Interface mutations in a minibinder against a Lactobacillus adenylylsulfate kinase

The target was adenylylsulfate kinase from an unclassified Lactobacillus, possibly a single domain of it: METKVLVVSGITASGKTSLITALKQICLESTVLSFDDYDIVQLSTTPNIKIPLKKAINQYDISELMLDFKQSYHQIPLILLDFPFGYYHQELRPYIDWVVYLNTPLDITFARQLIRDEQSSNAQEIINWAKTYLSQARPYFVDNQSYVAQSADLILDGTTSIAQEVAQVRKLIE

The starting design was a 70-residue minibinder: MKKTKEERRKERFERMKEIIKEAKKNGEVSPNSPEGRPIFIFIKYVLAFLYAFGLFSPSQFLELLQLLQS

Predicted complex (target, then binder):
Amino acid sequence: METKVLVVSGITASGKTSLITALKQICLESTVLSFDDYDIVQLSTTPNIKIPLKKAINQYDISELMLDFKQSYHQIPLILLDFPFGYYHQELRPYIDWVVYLNTPLDITFARQLIRDEQSSNAQEIINWAKTYLSQARPYFVDNQSYVAQSADLILDGTTSIAQEVAQVRKLIE
Amino acid sequence: MKKTKEERRKERFERMKEIIKEAKKNGEVSPNSPEGRPIFIFIKYVLAFLYAFGLFSPSQFLELLQLLQS
Repeated sequence: METKVLVVSGITASGKTSLITALKQICLESTVLSFDDYDIVQLSTTPNIKIPLKKAINQYDISELMLDFKQSYHQIPLILLDFPFGYYHQELRPYIDWVVYLNTPLDITFARQLIRDEQSSNAQEIINWAKTYLSQARPYFVDNQSYVAQSADLILDGTTSIAQEVAQVRKLIE
Repeated sequence: MKKTKEERRKERFERMKEIIKEAKKNGEVSPNSPEGRPIFIFIKYVLAFLYAFGLFSPSQFLELLQLLQS
């Protein structure tokens, strides 16, 4: 059986889960595999400090995800991957048919993260987090959006409705 | 039975703390030594990428980063 593989990429709080849920409801012969359902630790490899951050992607161990992926591959028409690296992980690259990147402005994702994850934090904790986000996290978010989106087959505006996003994805893969 | 996303985040957070504490205790991680700096840089990249993809909460990321850099 021929299996098609669609990757949905985007940073945390971009809306990936909502889009994938809607796609699965429409694509009845599909399965979803999500990167964050696996215990991924990359501490067994000492990085070369001269390696660009983008190439460090292959140091993430996705072997548990790959086991589940191969059990579905050739067994179902469509695999939906909630996967942050787009085309760029060498173990998955040979299997990927399309990458869709959900491009959500970082001010929106920042606010969504606060609402989702920091409901019990006091004002000083939120201020400290915002300072750390600006100095040490946001540059990686910018790099991820820039690097992963540049090879995507479709870049979605994450501020549009789920129905509009689904319609665009359907045009891509049908 | 599958674990929830929050349970996975908590387990991952606690495991990463243990890894960082042991590496620091054993002298394997240092921002300043030739032997420890590559491991320090690698762990920092892992933390930032895992946070960017939602595998840590903002509070968890901040705490891990402070632990790594302390």

The site combined a largely hydrophobic surface with charged edges. Binder helix 2 lay against target Y60, P84, W129, Y140 and F141, and reached the target loop around P47. Helix 1 faced the target's acidic D36, D37 and D39, while helix 3 met target D117, E118, W129, T132 and Q136. All structures and outcomes were computed rather than measured, each effect reflecting how a modelled interface was rated.

Trial 1, I19M/P58K, left predicted binding about the same as in the starting design, which remained the working design. Methionine met target L43 as isoleucine had. Lysine kept the proline's contacts with target E118 and W129 and formed a salt bridge with E118, but binder R9 lost its bridge to target D117, so gains and losses may have cancelled.

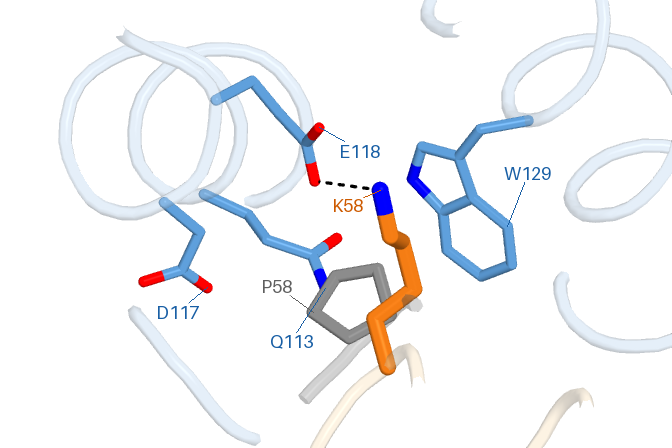
P58K near target D117, E118 and W129, with the old side chain gray, the new one orange and target residues blue. Throughout, dashed lines are the polar contacts of just the one model drawn; the text follows the consensus of the predictions, so the two can differ.

Trial 2, R12W, gave neither a better nor a poorer predicted binder. Arginine's hydrogen bond to the backbone of target Y38 gave way to tryptophan packing against target D39 and I40, and binder R8 lost its hydrogen bond to target D37.

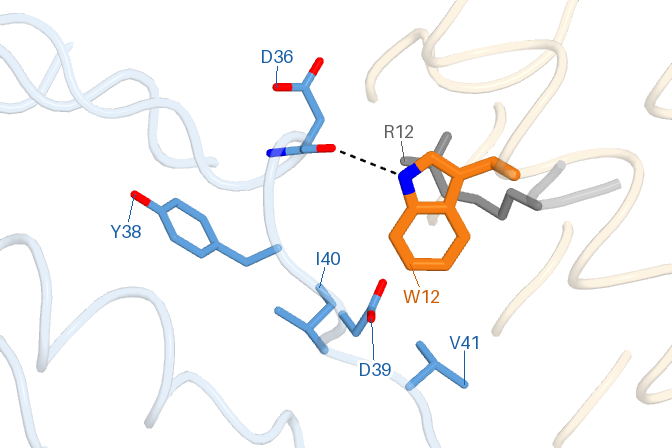
R12W beside target Y38, D39 and I40.

In trial 3, A52S/F53M made no appreciable difference to predicted binding. Serine preserved the contact with target F141 and the hydrogen bond with target T12, which joined backbones and needed no particular side chain. Methionine stayed against target P84 and exchanged N144 for F85, suggesting that a flexible hydrophobic group could replace the ring.

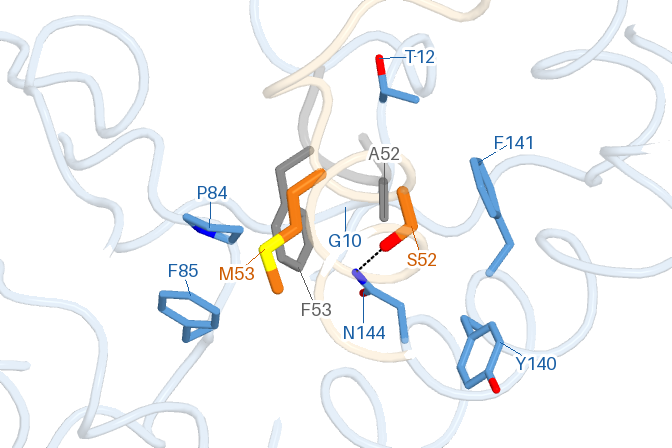
A52S/F53M among target T12, P84, F85, F141 and N144.

Trial 4 introduced I39F/L50F, and predicted binding held level. Binder I39 had only grazed target T46, whereas phenylalanine lay against target P47 and I49. Binder F50 kept target Y60 and added V41. The wider hydrophobic contact brought no evident benefit.

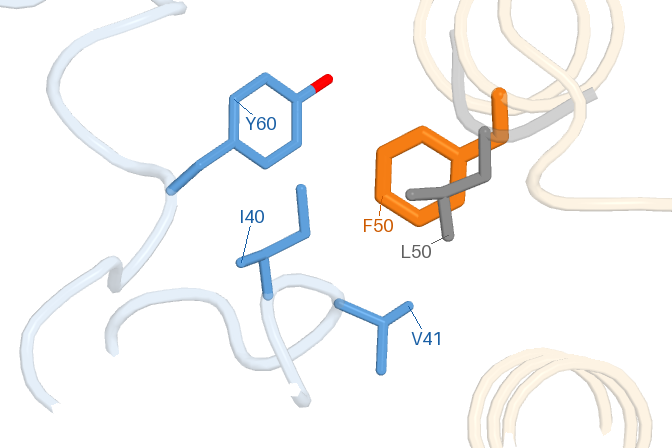
L50F with target I40, V41 and Y60.

I39K, in trial 5, was also predicted to be neutral for binding. Like isoleucine, lysine only skimmed the target around T46, probably leaving its charge exposed to water.

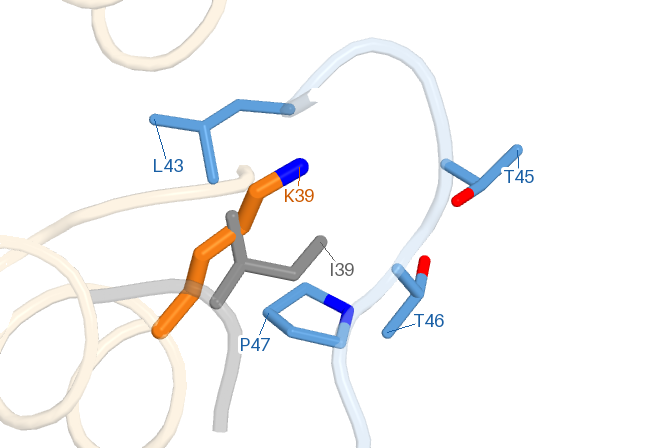
I39K near target L43, T45, T46 and P47.

Trial 6, I39A/F42Q, produced a comparable predicted binder. The phenylalanine's contact with target P47 disappeared, and both new side chains met target I49. The ring at binder position 42 appeared dispensable.

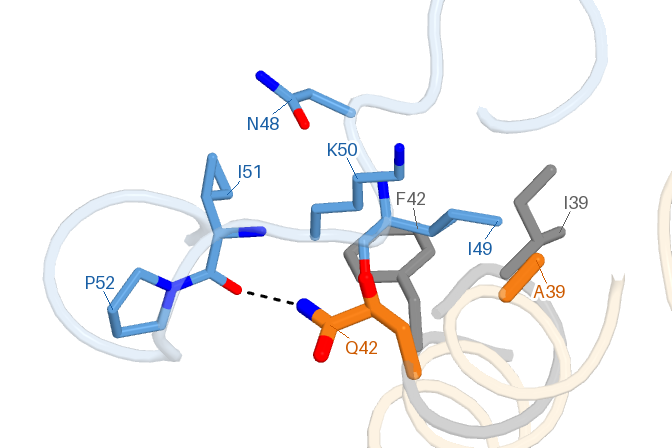
I39A/F42Q near target N48, I49 and I51, with the old binder laid onto the new pose.

With F42T/V46I in trial 7, predicted binding again hardly moved. The short threonine scarcely reached target P47, where phenylalanine had rested. Binder position 46 went from brushing target Y60 to lying against target L43, perhaps in compensation. No mutation had so far been carried forward.

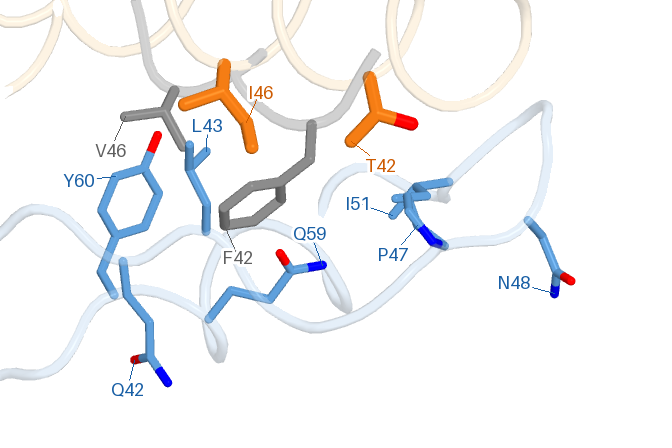
F42T/V46I beside target L43, P47, N48, I51 and Y60.

Trial 8, Y51V/L65F, was predicted to strengthen binding greatly. Binder Y51 had hydrogen-bonded to target Q113 and W129 and touched A137. Valine gave up the tyrosine's bonds and the A137 contact, but stayed against target W129 and F141 and bonded to Q113 through its backbone. Binder F65 kept the leucine's contact with target Q136 and extended to T132. Nearby, binder F49 and A52 gained target Y140, and binder L50 gained target V41. Removing the bulky tyrosine may have let helix 2 settle while phenylalanine covered more of the target helix, although neither mutation was tested alone. Both entered the working design.

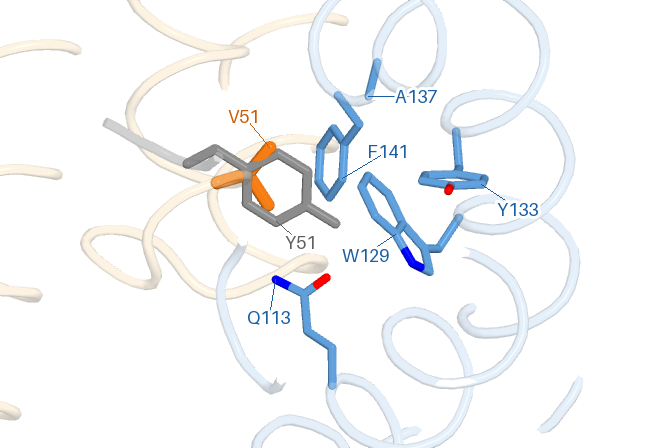
Y51V among target Q113, W129, A137 and F141.

Trial 9 added A48L and yielded a better predicted binder. Alanine had rested only against target Y140, whereas leucine spanned Q136, A137 and Y140, plausibly filling space along that helix that a methyl group left empty. Binder F49 lost its contact with target Y140, and binder I19 gained one with target L43. The working design kept A48L.

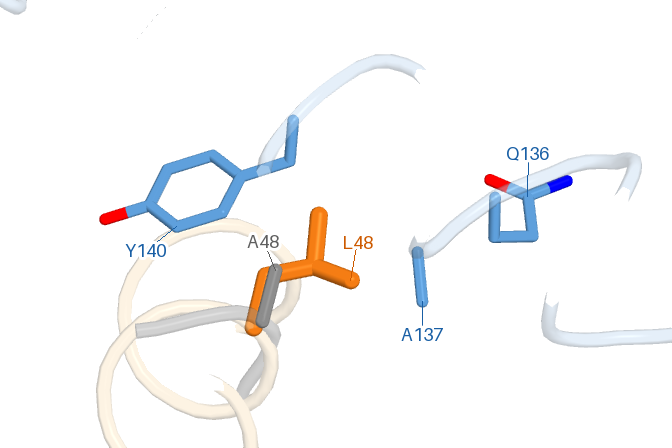
A48L against target Q136, A137 and Y140.

In trial 10, F42K/G54D was predicted to strengthen binding further. Glycine in the binder's loop had made only marginal contact with target T12 and R116. Aspartate sat against T12, hydrogen-bonded to it and formed a salt bridge with R116, despite the like charge of target D117 close by. Lysine retained the contacts that phenylalanine by then made with target P47 and I49, and added N48. Binder I41 and Y45 also gained target I51, and binder M16 gained target T46. The aspartate's polar pairing offered a plausible explanation, but its share could not be separated from the lysine's. Both mutations were carried forward.

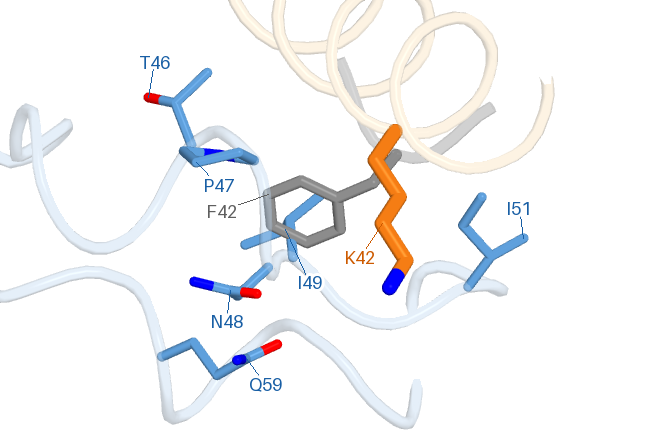
F42K beside target P47, N48 and I49.

Trial 11, K5R, roughly matched the new working design in predicted binding. Lysine had been at the fringe of target D36, and arginine lay near the like charge of target R116, gaining no favorable partner.

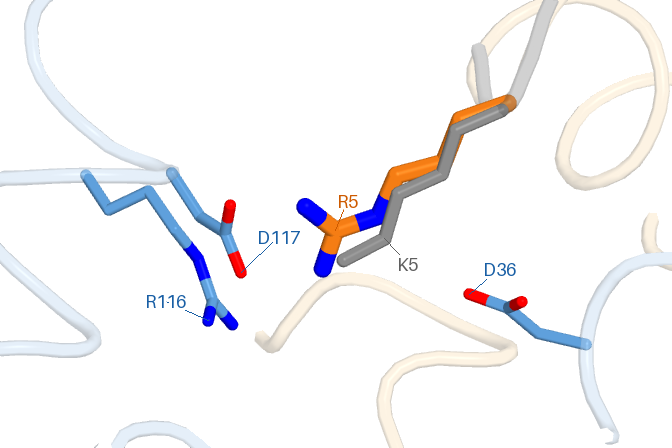
K5R near target D36, R116 and D117.

L62V, in trial 12, had little effect on predicted binding. Valine held target N128 and W129 but no longer reached T132. Binder helix 1 gained contacts with target L43 and T45 while losing T46, and binder K42 lost target P47 and I49. These distant shifts had no clear link to the mutation.

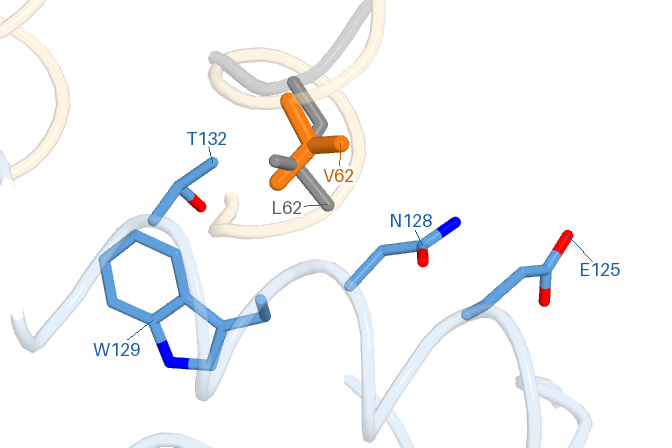
L62V with target N128, W129 and T132.

Trial 13 combined I41L/L62V and gave an equivalent predicted binder. Leucine at binder position 41 largely withdrew from target I51, and valine again lost target T132. New contacts, including a hydrogen bond from binder K42 to target N48, may have offset the losses.

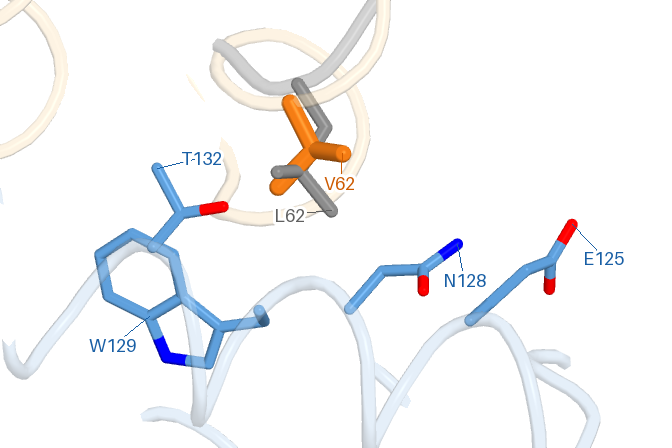
L62V beside target E125, N128, W129 and T132.

Trial 14, L48P, was predicted to weaken binding sharply. Proline still touched target A137 and Y140 but lost Q136, while binder I41 and K42 lost target I51 and I49, respectively, and other helix 2 contacts appeared. Shorter reach alone seemed an incomplete explanation, since the earlier gap between alanine and leucine had been less pronounced. Proline lacks the amide hydrogen needed for helical hydrogen bonding and probably distorted helix 2. The working design retained leucine.

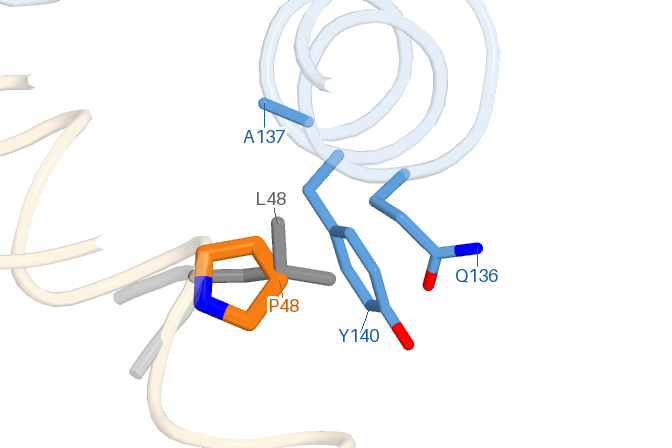
L48P against target Q136, A137 and Y140.

Trial 15 tested I41L alone, with predicted binding essentially unchanged. Contact with target I51 again faded, and binder helix 1 gained contacts with target L43 and T45. Close packing at binder position 41 therefore seemed unnecessary.

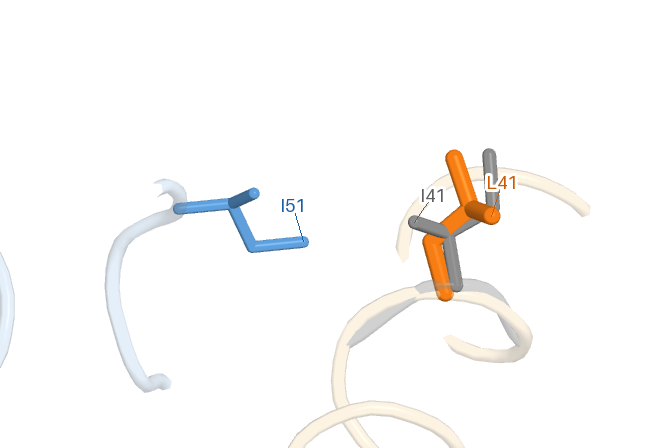
I41L beside target I51.

The best design overall came from trial 10 and carried F42K/A48L/Y51V/G54D/L65F. It was a far better predicted binder than the start, with a confidently modelled interface.

Its sequence was: MKKTKEERRKERFERMKEIIKEAKKNGEVSPNSPEGRPIFIKIKYVLLFLVAFDLFSPSQFLELFQLLQS

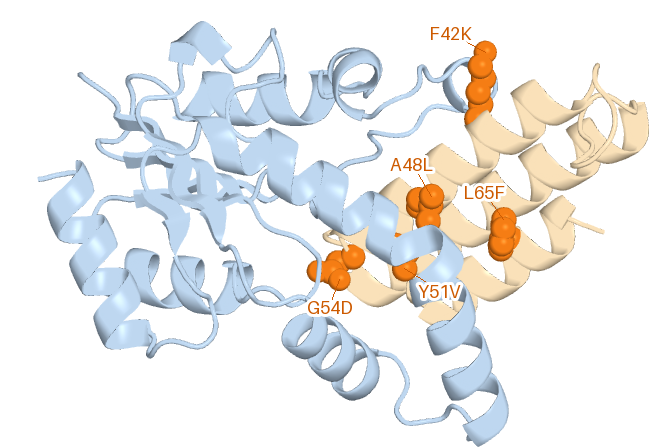
The final complex, with the target pale blue, the binder pale orange and the side chains that differ from the start as orange spheres.

Against this target, the predictions favored an intact helix 2 with hydrophobic side chains sized to the surface. The clearest case was leucine at binder position 48, against target Q136, A137 and Y140. A compact valine at binder position 51, facing target W129 and F141, was favored together with phenylalanine at 65, over target T132 and Q136. Aspartate at binder position 54, pairing with target T12 and R116, was favored together with lysine at 42, along target P47 to I49. Binder F49 and F53 supplied further hydrophobic contact around target P84, and the backbone of binder A52 bonded to target T12.

The predictions argued against proline at binder position 48 and, by inference, elsewhere in the middle of that helix. They gave no advantage to the substitutions tried at binder positions 5, 12, 19, 39, 41, 46, 50, 52, 53, 58 and 62, several of them tested only in pairs. Overall, they favored a close fit to the target helix from W129 to F141, with polar complementarity at target T12 and R116, over extra bulk at the rim.